The target is a bacterial cAMP-binding protein.

Target sequence: MNLLDLFSRSDDVQEFAPGTSIFEQGAPGNVMYVVLSGEAEVRVNGRLIDAVRPGELLGEMALIDVHQRSATAVAKTHCRLAPVDEKRFLFMVQQTPFFSLHVMRVLAERLRRMNAHLAANLHKESPVEIGTNARASQGNLAHPTDNLLAM

Starting minibinder: MSEKELKELLEEKLGRQERLVDFIASASGLDVSEIREELEEALNISVELVEEVTKNMSDERRSEFLLILEIANI

Structure prediction before any mutation:
């Protein structure tokens, strides 16, 4: 089972044309999104920090104790997104082990990506192109078996 | 940045992942020991890296550092 199968008959799909904002940094937020198709970019203070693809999540931290969006999400291509509010999130966590495990894996992967960027910042440079270097860091500096501190 | 401010920032930005995992574990009844261990290992690395990066951080590098921390919280 993959995440897209859980939403295959959803009537709650929201569509976003390329270049449109999905949510804005600083705005209130209480909904996460599942990317069903397309690609979205995540920006902080105007800088690209991540890209999300089908099967990935956007904005899940808004469901815990973060009431404002810490980033702007913009559709890079035409996007179809499934919104998940707090009530639906709880229901899915309780009833769908695959969803629960997937969310937790996303959290761990984001920390590893952050650590790769921190390690790159420590070693060499002043400025880091976070969006671009995130892809390069995945290939060169941060991979699952490269324990930067020998965990 | 003062050490107190740094500690508060780390708790704010990095503690949310542990709280979300705890919430999911409680609500789902799943055995999360493997994922929790992975998360804890990654968090320990994060704390050590943050401490090293912030030792002699200029204002310019502080702005880059803060952006890097947001990767975990999007």
């Amino acid at each position: 089972m993959n995440l897209l199968d859980l939403f295959s008959r959803s009537d709650d799909v929201q569509e976003f044309a390329p270049g449109t904002s999905i949510f804005e940094q600083g705005a209130p937020g209480n909904v996460m999104y599942v990317v069903l198709s397309g690609e979205a970019e995540v920006r902080v203070n105007g800088r690209l920090i991540d890209a999300v693809r089908p099967g990935e999540l956007l904005g899940e931290m808004a469901l815990i104790d973060v009431h404002q969006r810490s980033a702007t999400a913009v559709a890079k291509t035409h996007c179809r997104l499934a919104p998940v509010d707090e009530k639906r999130f709880l229901f899915m966590v309780q009833q769908t082990p695959f969803f629960s495990l997937h969310v937790m894996r996303v959290l761990a992967e984001r920390l590893r990506r952050m650590n790769a960027h921190l390690a790159a910042n420590l070693h060499k440079e002043s400025p880091v192109e976070i969006g671009t270097n995130a892809r390069a860091s995945q290939g060169n500096l941060a991979h699952p078996t490269d324990n930067l501190l020998a965990m | 940045m003062s050490e107190k401010e740094l500690k508060e920032l780390l708790e704010e930005k990095l503690g949310r992942q542990e709280r979300l995992v705890d919430f999911i574990a409680s609500a789902s009844g799943l055995d999360v020991s493997e994922i929790r261990e992975e998360l804890e290992e990654a968090l320990n690395i994060s704390v050590e890296l943050v401490e090293e990066v912030t030792k002699n951080m200029s204002d310019e590098r502080r702005s880059e550092f803060l952006l890097i921390l947001e990767i975990a919280n999007i």

All structures and effects on binding described here come from computer prediction, with nothing measured.

## S46N, R61E and I68M

What happens when the binder takes S46N in helix 2, plus R61E and I68M in helix 3? The variant ranks far lower, so the starting design remains the parent. N46 keeps the hydrogen bond to target N115, but E61 loses the one to target N121's backbone. M68 gives up isoleucine's packing against target H117, L118 and N121, and the binder shifts.

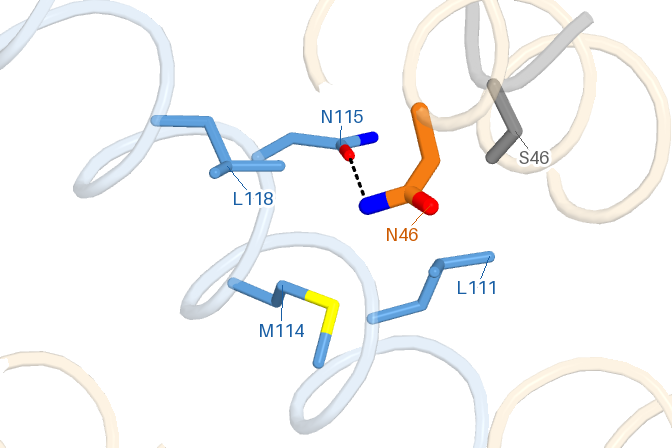
S46N beside target L111, M114, N115 and L118, with the old side chain gray, the new one orange and target residues blue. The close-ups each come from a single predicted structure, whose polar contacts are dashed; a bond that most other predictions lack is treated as absent in the text.

## L30Q, R61M and A72P

How does L30Q, in a loop, fare with R61M and A72P? Computed binding drops sharply, and no reliable complex emerges. Glutamine probably suits target P97 and L101 less than the nonpolar leucine did, while proline could distort helix 3.

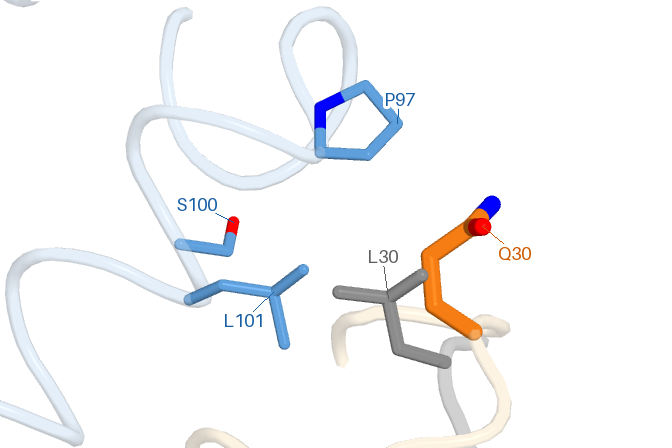
L30Q overlaid on the parent's pose, near target P97, S100 and L101.

## E41M and L67Q

And the pair E41M and L67Q? It ranks far below the parent, with its placement uncertain. Binder E41 had no lasting target contact, whereas L67 lay against target V44 and R47, making position 67 the likelier cause.

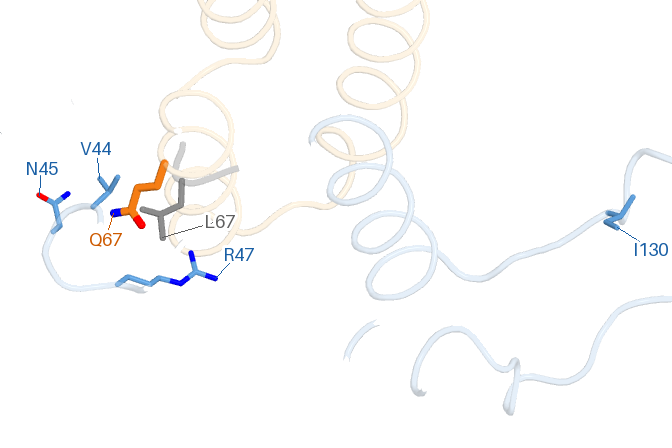
L67Q with target V44, N45 and R47.

## Q17D, L20Y and R61L

What do Q17D and L20Y in helix 1 do alongside R61L? Computed binding falls steeply, and the binder cannot be placed with confidence. Q17 rested on target M61, L107 and L111, and L20 on target I64, F89 and L107. This greasy surface may accept neither aspartate's charge nor tyrosine's bulk.

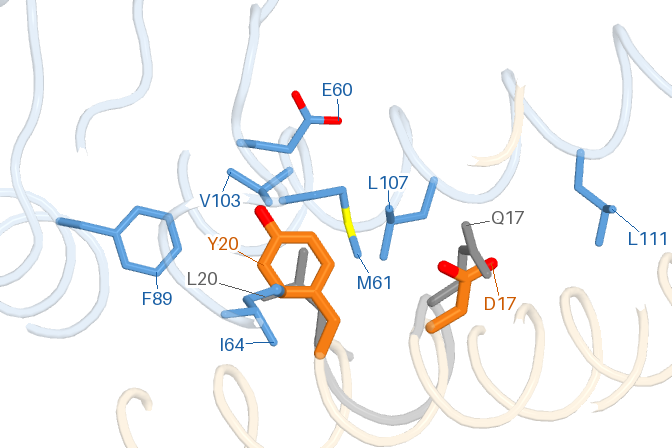
L20Y and Q17D among target M61, I64, F89, L107 and L111.

## L39F and R61E

Where does L39F in helix 2, paired with R61E, rank? Higher, and this variant becomes the parent. Leucine touched target L111, and the larger phenylalanine ring also reaches L107 and A108 on the same helix. E61 trades its hydrogen bond for a spot near the like-charged target E125, so the ring is the more plausible source of the gain.

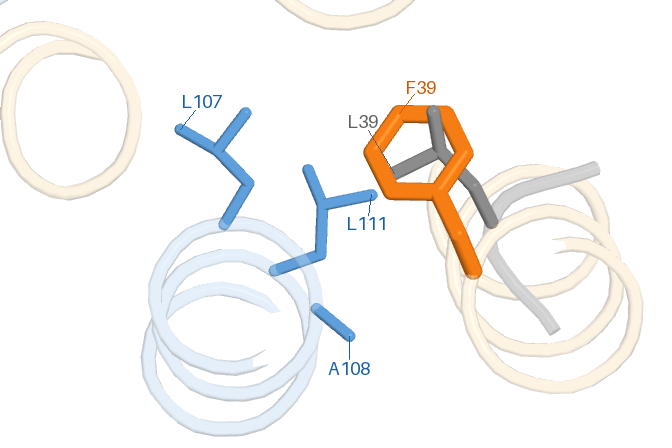
L39F beside target L107, A108 and L111.

## V53A, E64L and E70D

What follows from V53A, E64L and E70D? Computed binding goes down. A53 keeps target L122 but lets go of L118, and L64 exchanges a salt bridge with target R47 for packing against N121. D70 still touches target V44. Lost packing and lost charge pairing could both contribute.

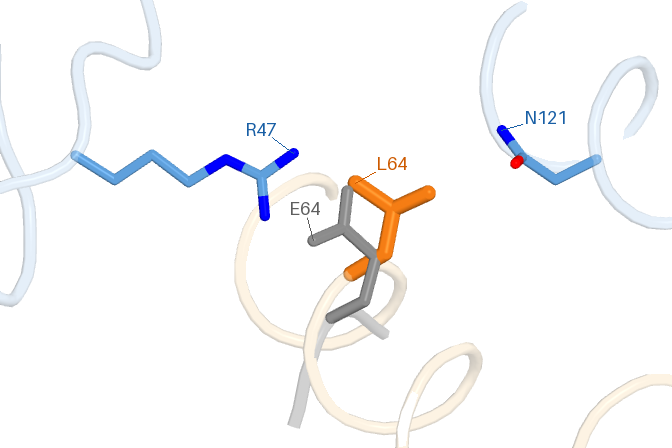
E64L with target R47 and N121.

## E37K, E70D and I71A

How does the parent respond to E37K, E70D and I71A? The variant ranks much lower. Binder I71 nestled against target I49, M114 and H117, and alanine, presumably too small to fill that space, meets only V44 as the binder moves. D70 loses target V44, and position 37 has no stable contact either way.

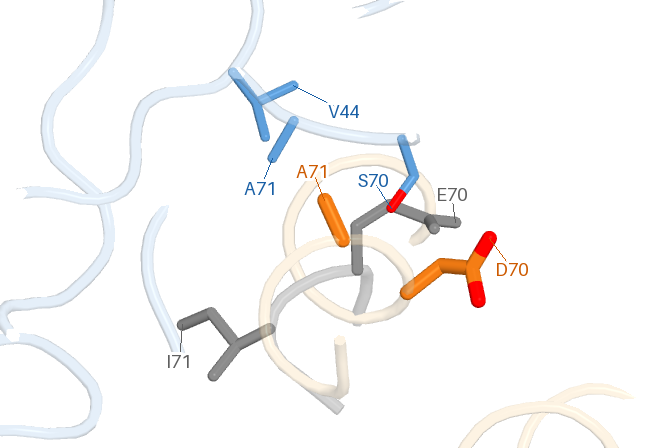
I71A and E70D near target V44, S70 and A71, with the parent overlaid on the variant's pose.

## L14F, L49D and E64F

What about one substitution per helix: L14F, L49D and E64F? The result ranks far lower and has no trustworthy pose. Binder L49 packed against target N115, L118 and A119, a largely nonpolar spot where a charge is probably costly. The new rings also replace L14's contact with target M114 and E64's salt bridge to target R47.

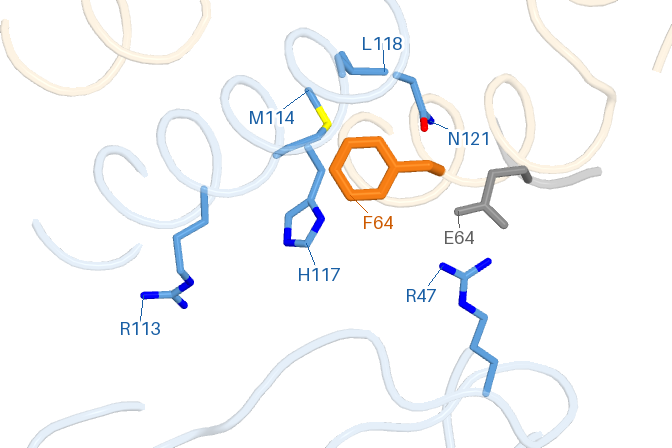
E64F overlaid on the parent's pose, near target R47, H117, L118 and N121.

## E52A and I74A

What comes of trimming side chains with E52A and I74A? Computed binding goes down a long way. A52 hardly reaches target L122. The terminal I74 packed against target V42 and R110 and made a backbone hydrogen bond with G59. Alanine keeps none of this in the shifted pose, suggesting that the side chain helps hold the backbone in place.

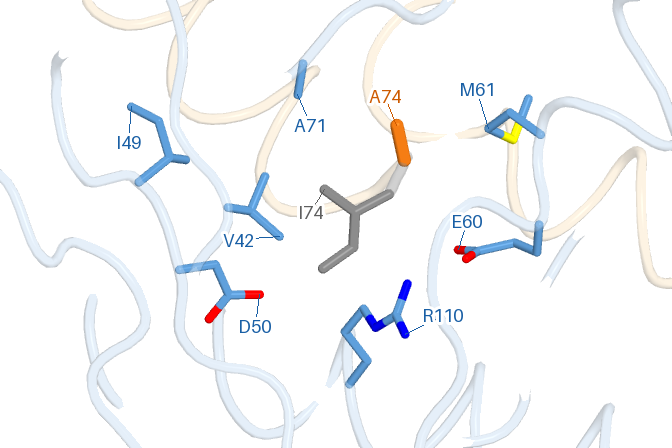
I74A with target V42, E60, M61 and R110.

## L20V and L67Y

How do L20V and L67Y compare with the parent? They rank far lower. The shorter V20 retains target I64 and L107 and picks up M61, but loses F89. Y67 stays on target V44 while losing R47. The whole binder moves, which blurs each substitution's share.

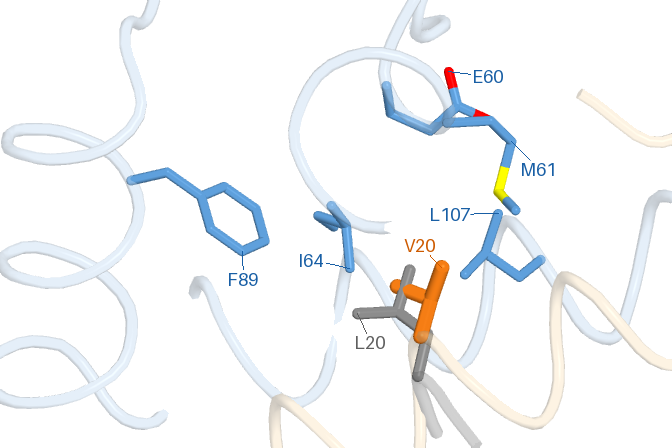
L20V among target M61, I64, F89 and L107.

## E61D and I71D

What do E61D and I71D, both in helix 3, bring? A large fall in computed binding. The pose changes, and neither aspartate holds a target contact. As with alanine, position 71 loses target I49, M114 and H117, pointing to a need for nonpolar bulk.

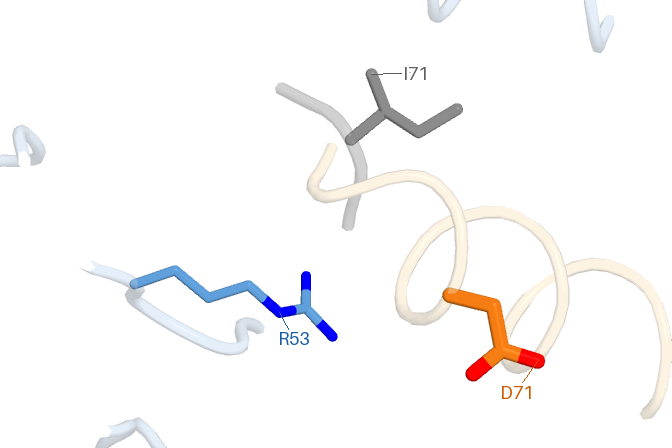
I71D near target R53, with the parent overlaid on the variant's pose.

## I45Q, L49R and E70D

How do I45Q and L49R in helix 2 perform with E70D? This variant ranks far beneath the parent. Q45 only grazes target N115, where isoleucine packed. R49 hydrogen-bonds to that residue's backbone and touches target L118 and L122, but loses A119, while D70 keeps target V44. The new polar bond apparently does not repay the lost nonpolar packing.

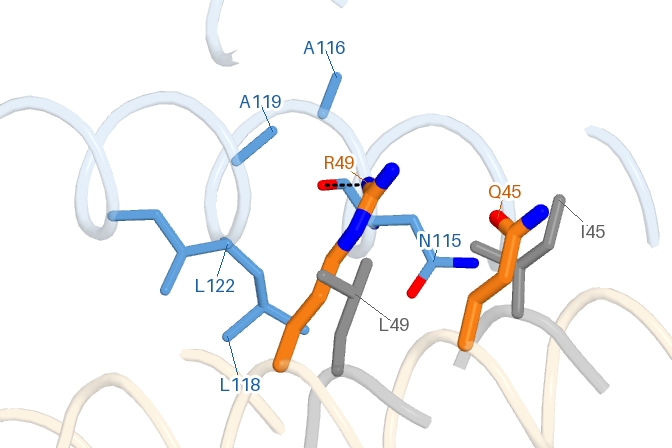
L49R and I45Q along target N115, L118, A119 and L122.

## E64L, L66G and L67D

What happens when helix 3 takes E64L, L66G and L67D? Computed binding goes up, and all three carry forward into a new parent. D67 keeps leucine's contact with target V44, adds a hydrogen bond to N45 and takes over the R47 salt bridge from binder E64. L64 now packs against target R47 and N121, while position 66 still makes no lasting contact. E64L earlier appeared in a lower-ranked variant, so it may depend on another acid pairing with the arginine.

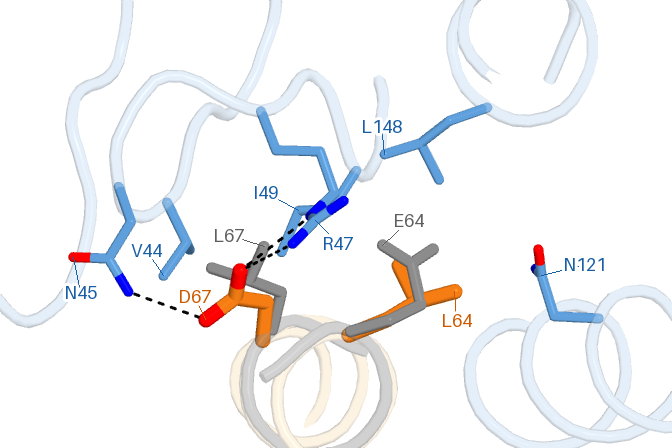
L67D and E64L with target V44, N45, R47 and N121.

## I45K, V53A and E70D

Where do I45K, V53A and E70D leave the design? It ranks lower. K45 still lies against target N115, and position 53 only brushes target L122 before and after. The clearest loss is E70's hydrogen bond to target S70, which the shorter aspartate may be unable to reach.

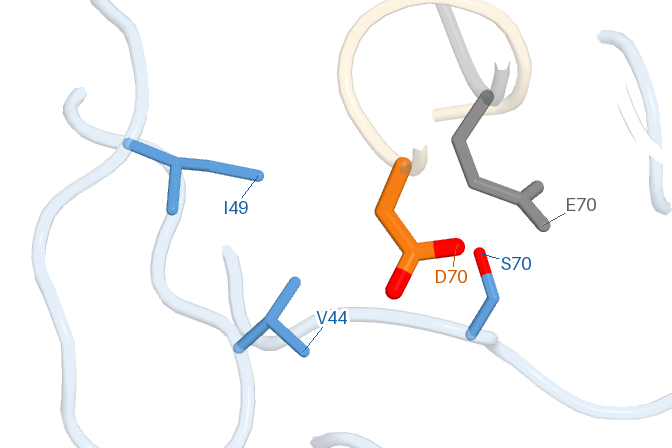
E70D beside target V44, I49 and S70.

## S46N, S63D and I68M

What is the effect of S46N, S63D and I68M? Computed binding declines steeply. N46 preserves the hydrogen bond to target N115, and position 63 stays unengaged. M68 keeps target H117 but loses L118 and N121. Both variants with S46N and I68M shed packing at 68, hinting that branched isoleucine fits better than flexible methionine.

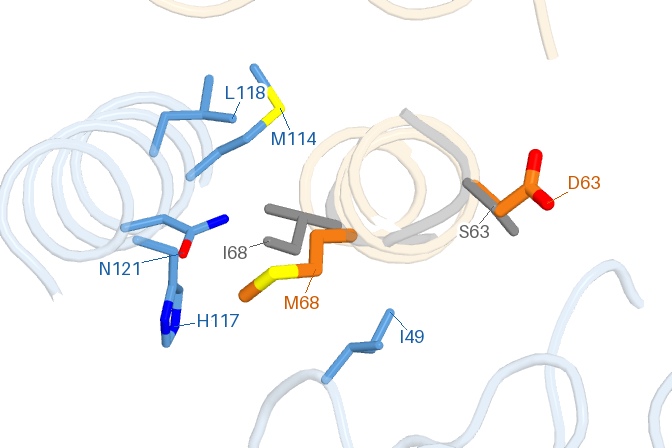
I68M and S63D with target H117, L118 and N121.

## A27N, F65W and D67E

How do the larger side chains of A27N, F65W and D67E fare? The variant ranks far lower. In a shifted pose, N27 gains target L90, but W65 loses L122 while keeping L118 and N121. E67 no longer contacts target V44, N45 or R47, so the right charge alone seems insufficient.

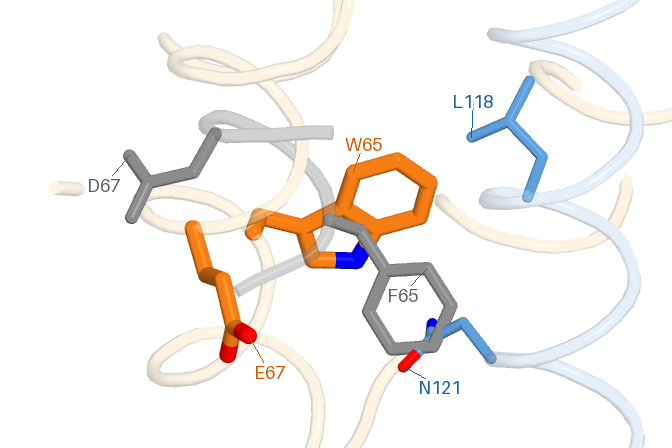
F65W and D67E with target L118 and N121, the parent overlaid on the variant's pose.

## L20I, F65V and D67Q

What about L20I, F65V and D67Q? Computed binding goes down heavily. I20 loses target E60 and F89, so leucine's shape appears to matter as well as its size. V65 retains only target L118, and neutral Q67 drops all of aspartate's contacts.

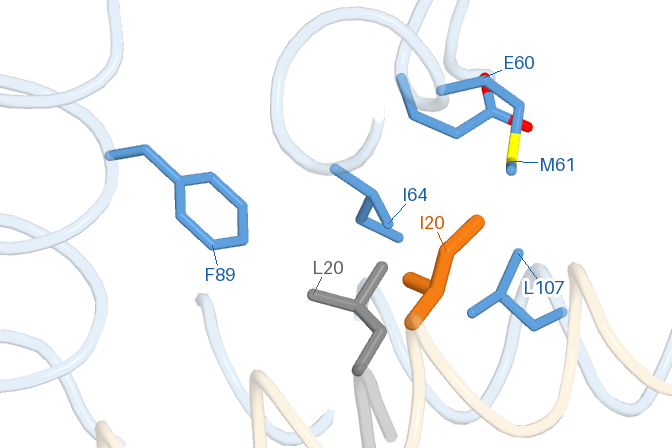
L20I among target E60, M61, I64, F89 and L107.

## A42V and V53A

What do A42V and V53A change? The ranking stays about level, and the parent is kept. V42 preserves packing on target L111 and the backbone hydrogen bond to N115, and adds R112 with no evident benefit. Position 53 remains at the fringe of target L122.

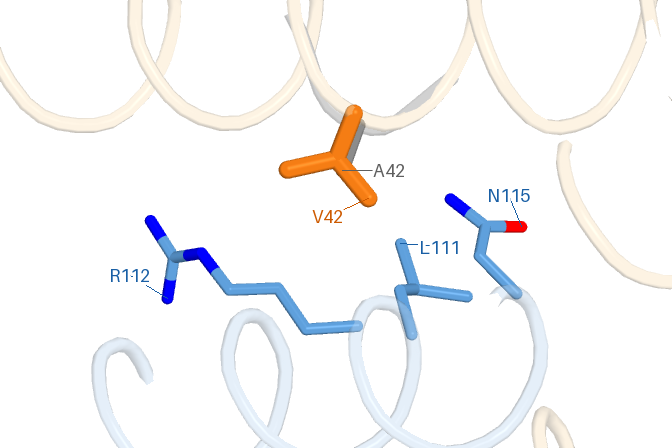
A42V beside target L111, R112 and N115, with the parent overlaid on the variant's pose.

## What the target wants

The best design carries L39F, R61E, E64L, L66G and L67D. It ranks higher than the start and has a confidently predicted interface.

Final sequence: MSEKELKELLEEKLGRQERLVDFIASASGLDVSEIREEFEEALNISVELVEEVTKNMSDEERSLFGDILEIANI

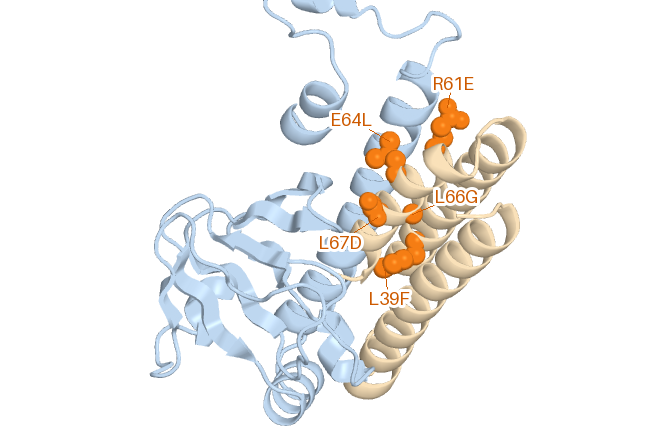
The final complex, with the target pale blue, the binder pale orange and substituted side chains as orange spheres.

Since substitutions came in groups, preferences at single positions are inferences. The predictions favor well-fitted nonpolar side chains along the target helix running from P97 to L122: the binder's L30, F39, L49, F65, I68 and I71. They also favor leucine at binder position 20, reaching target F89, and isoleucine at 74, against target V42 and R110.

Among polar contacts, they favor a short acid at binder 67 for target N45 and R47, with leucine at 64 alongside, and glutamate at 70 for target S70. Binder R16 and R19 pair with target D65, and E38 with target R112, though these were never varied.

The changes to avoid are charges at binder 49 or 71, smaller side chains at 20, 65, 71 or 74, and lookalike swaps such as L20I, D67E, I68M and E70D, all of which appear only in variants with weaker computed binding.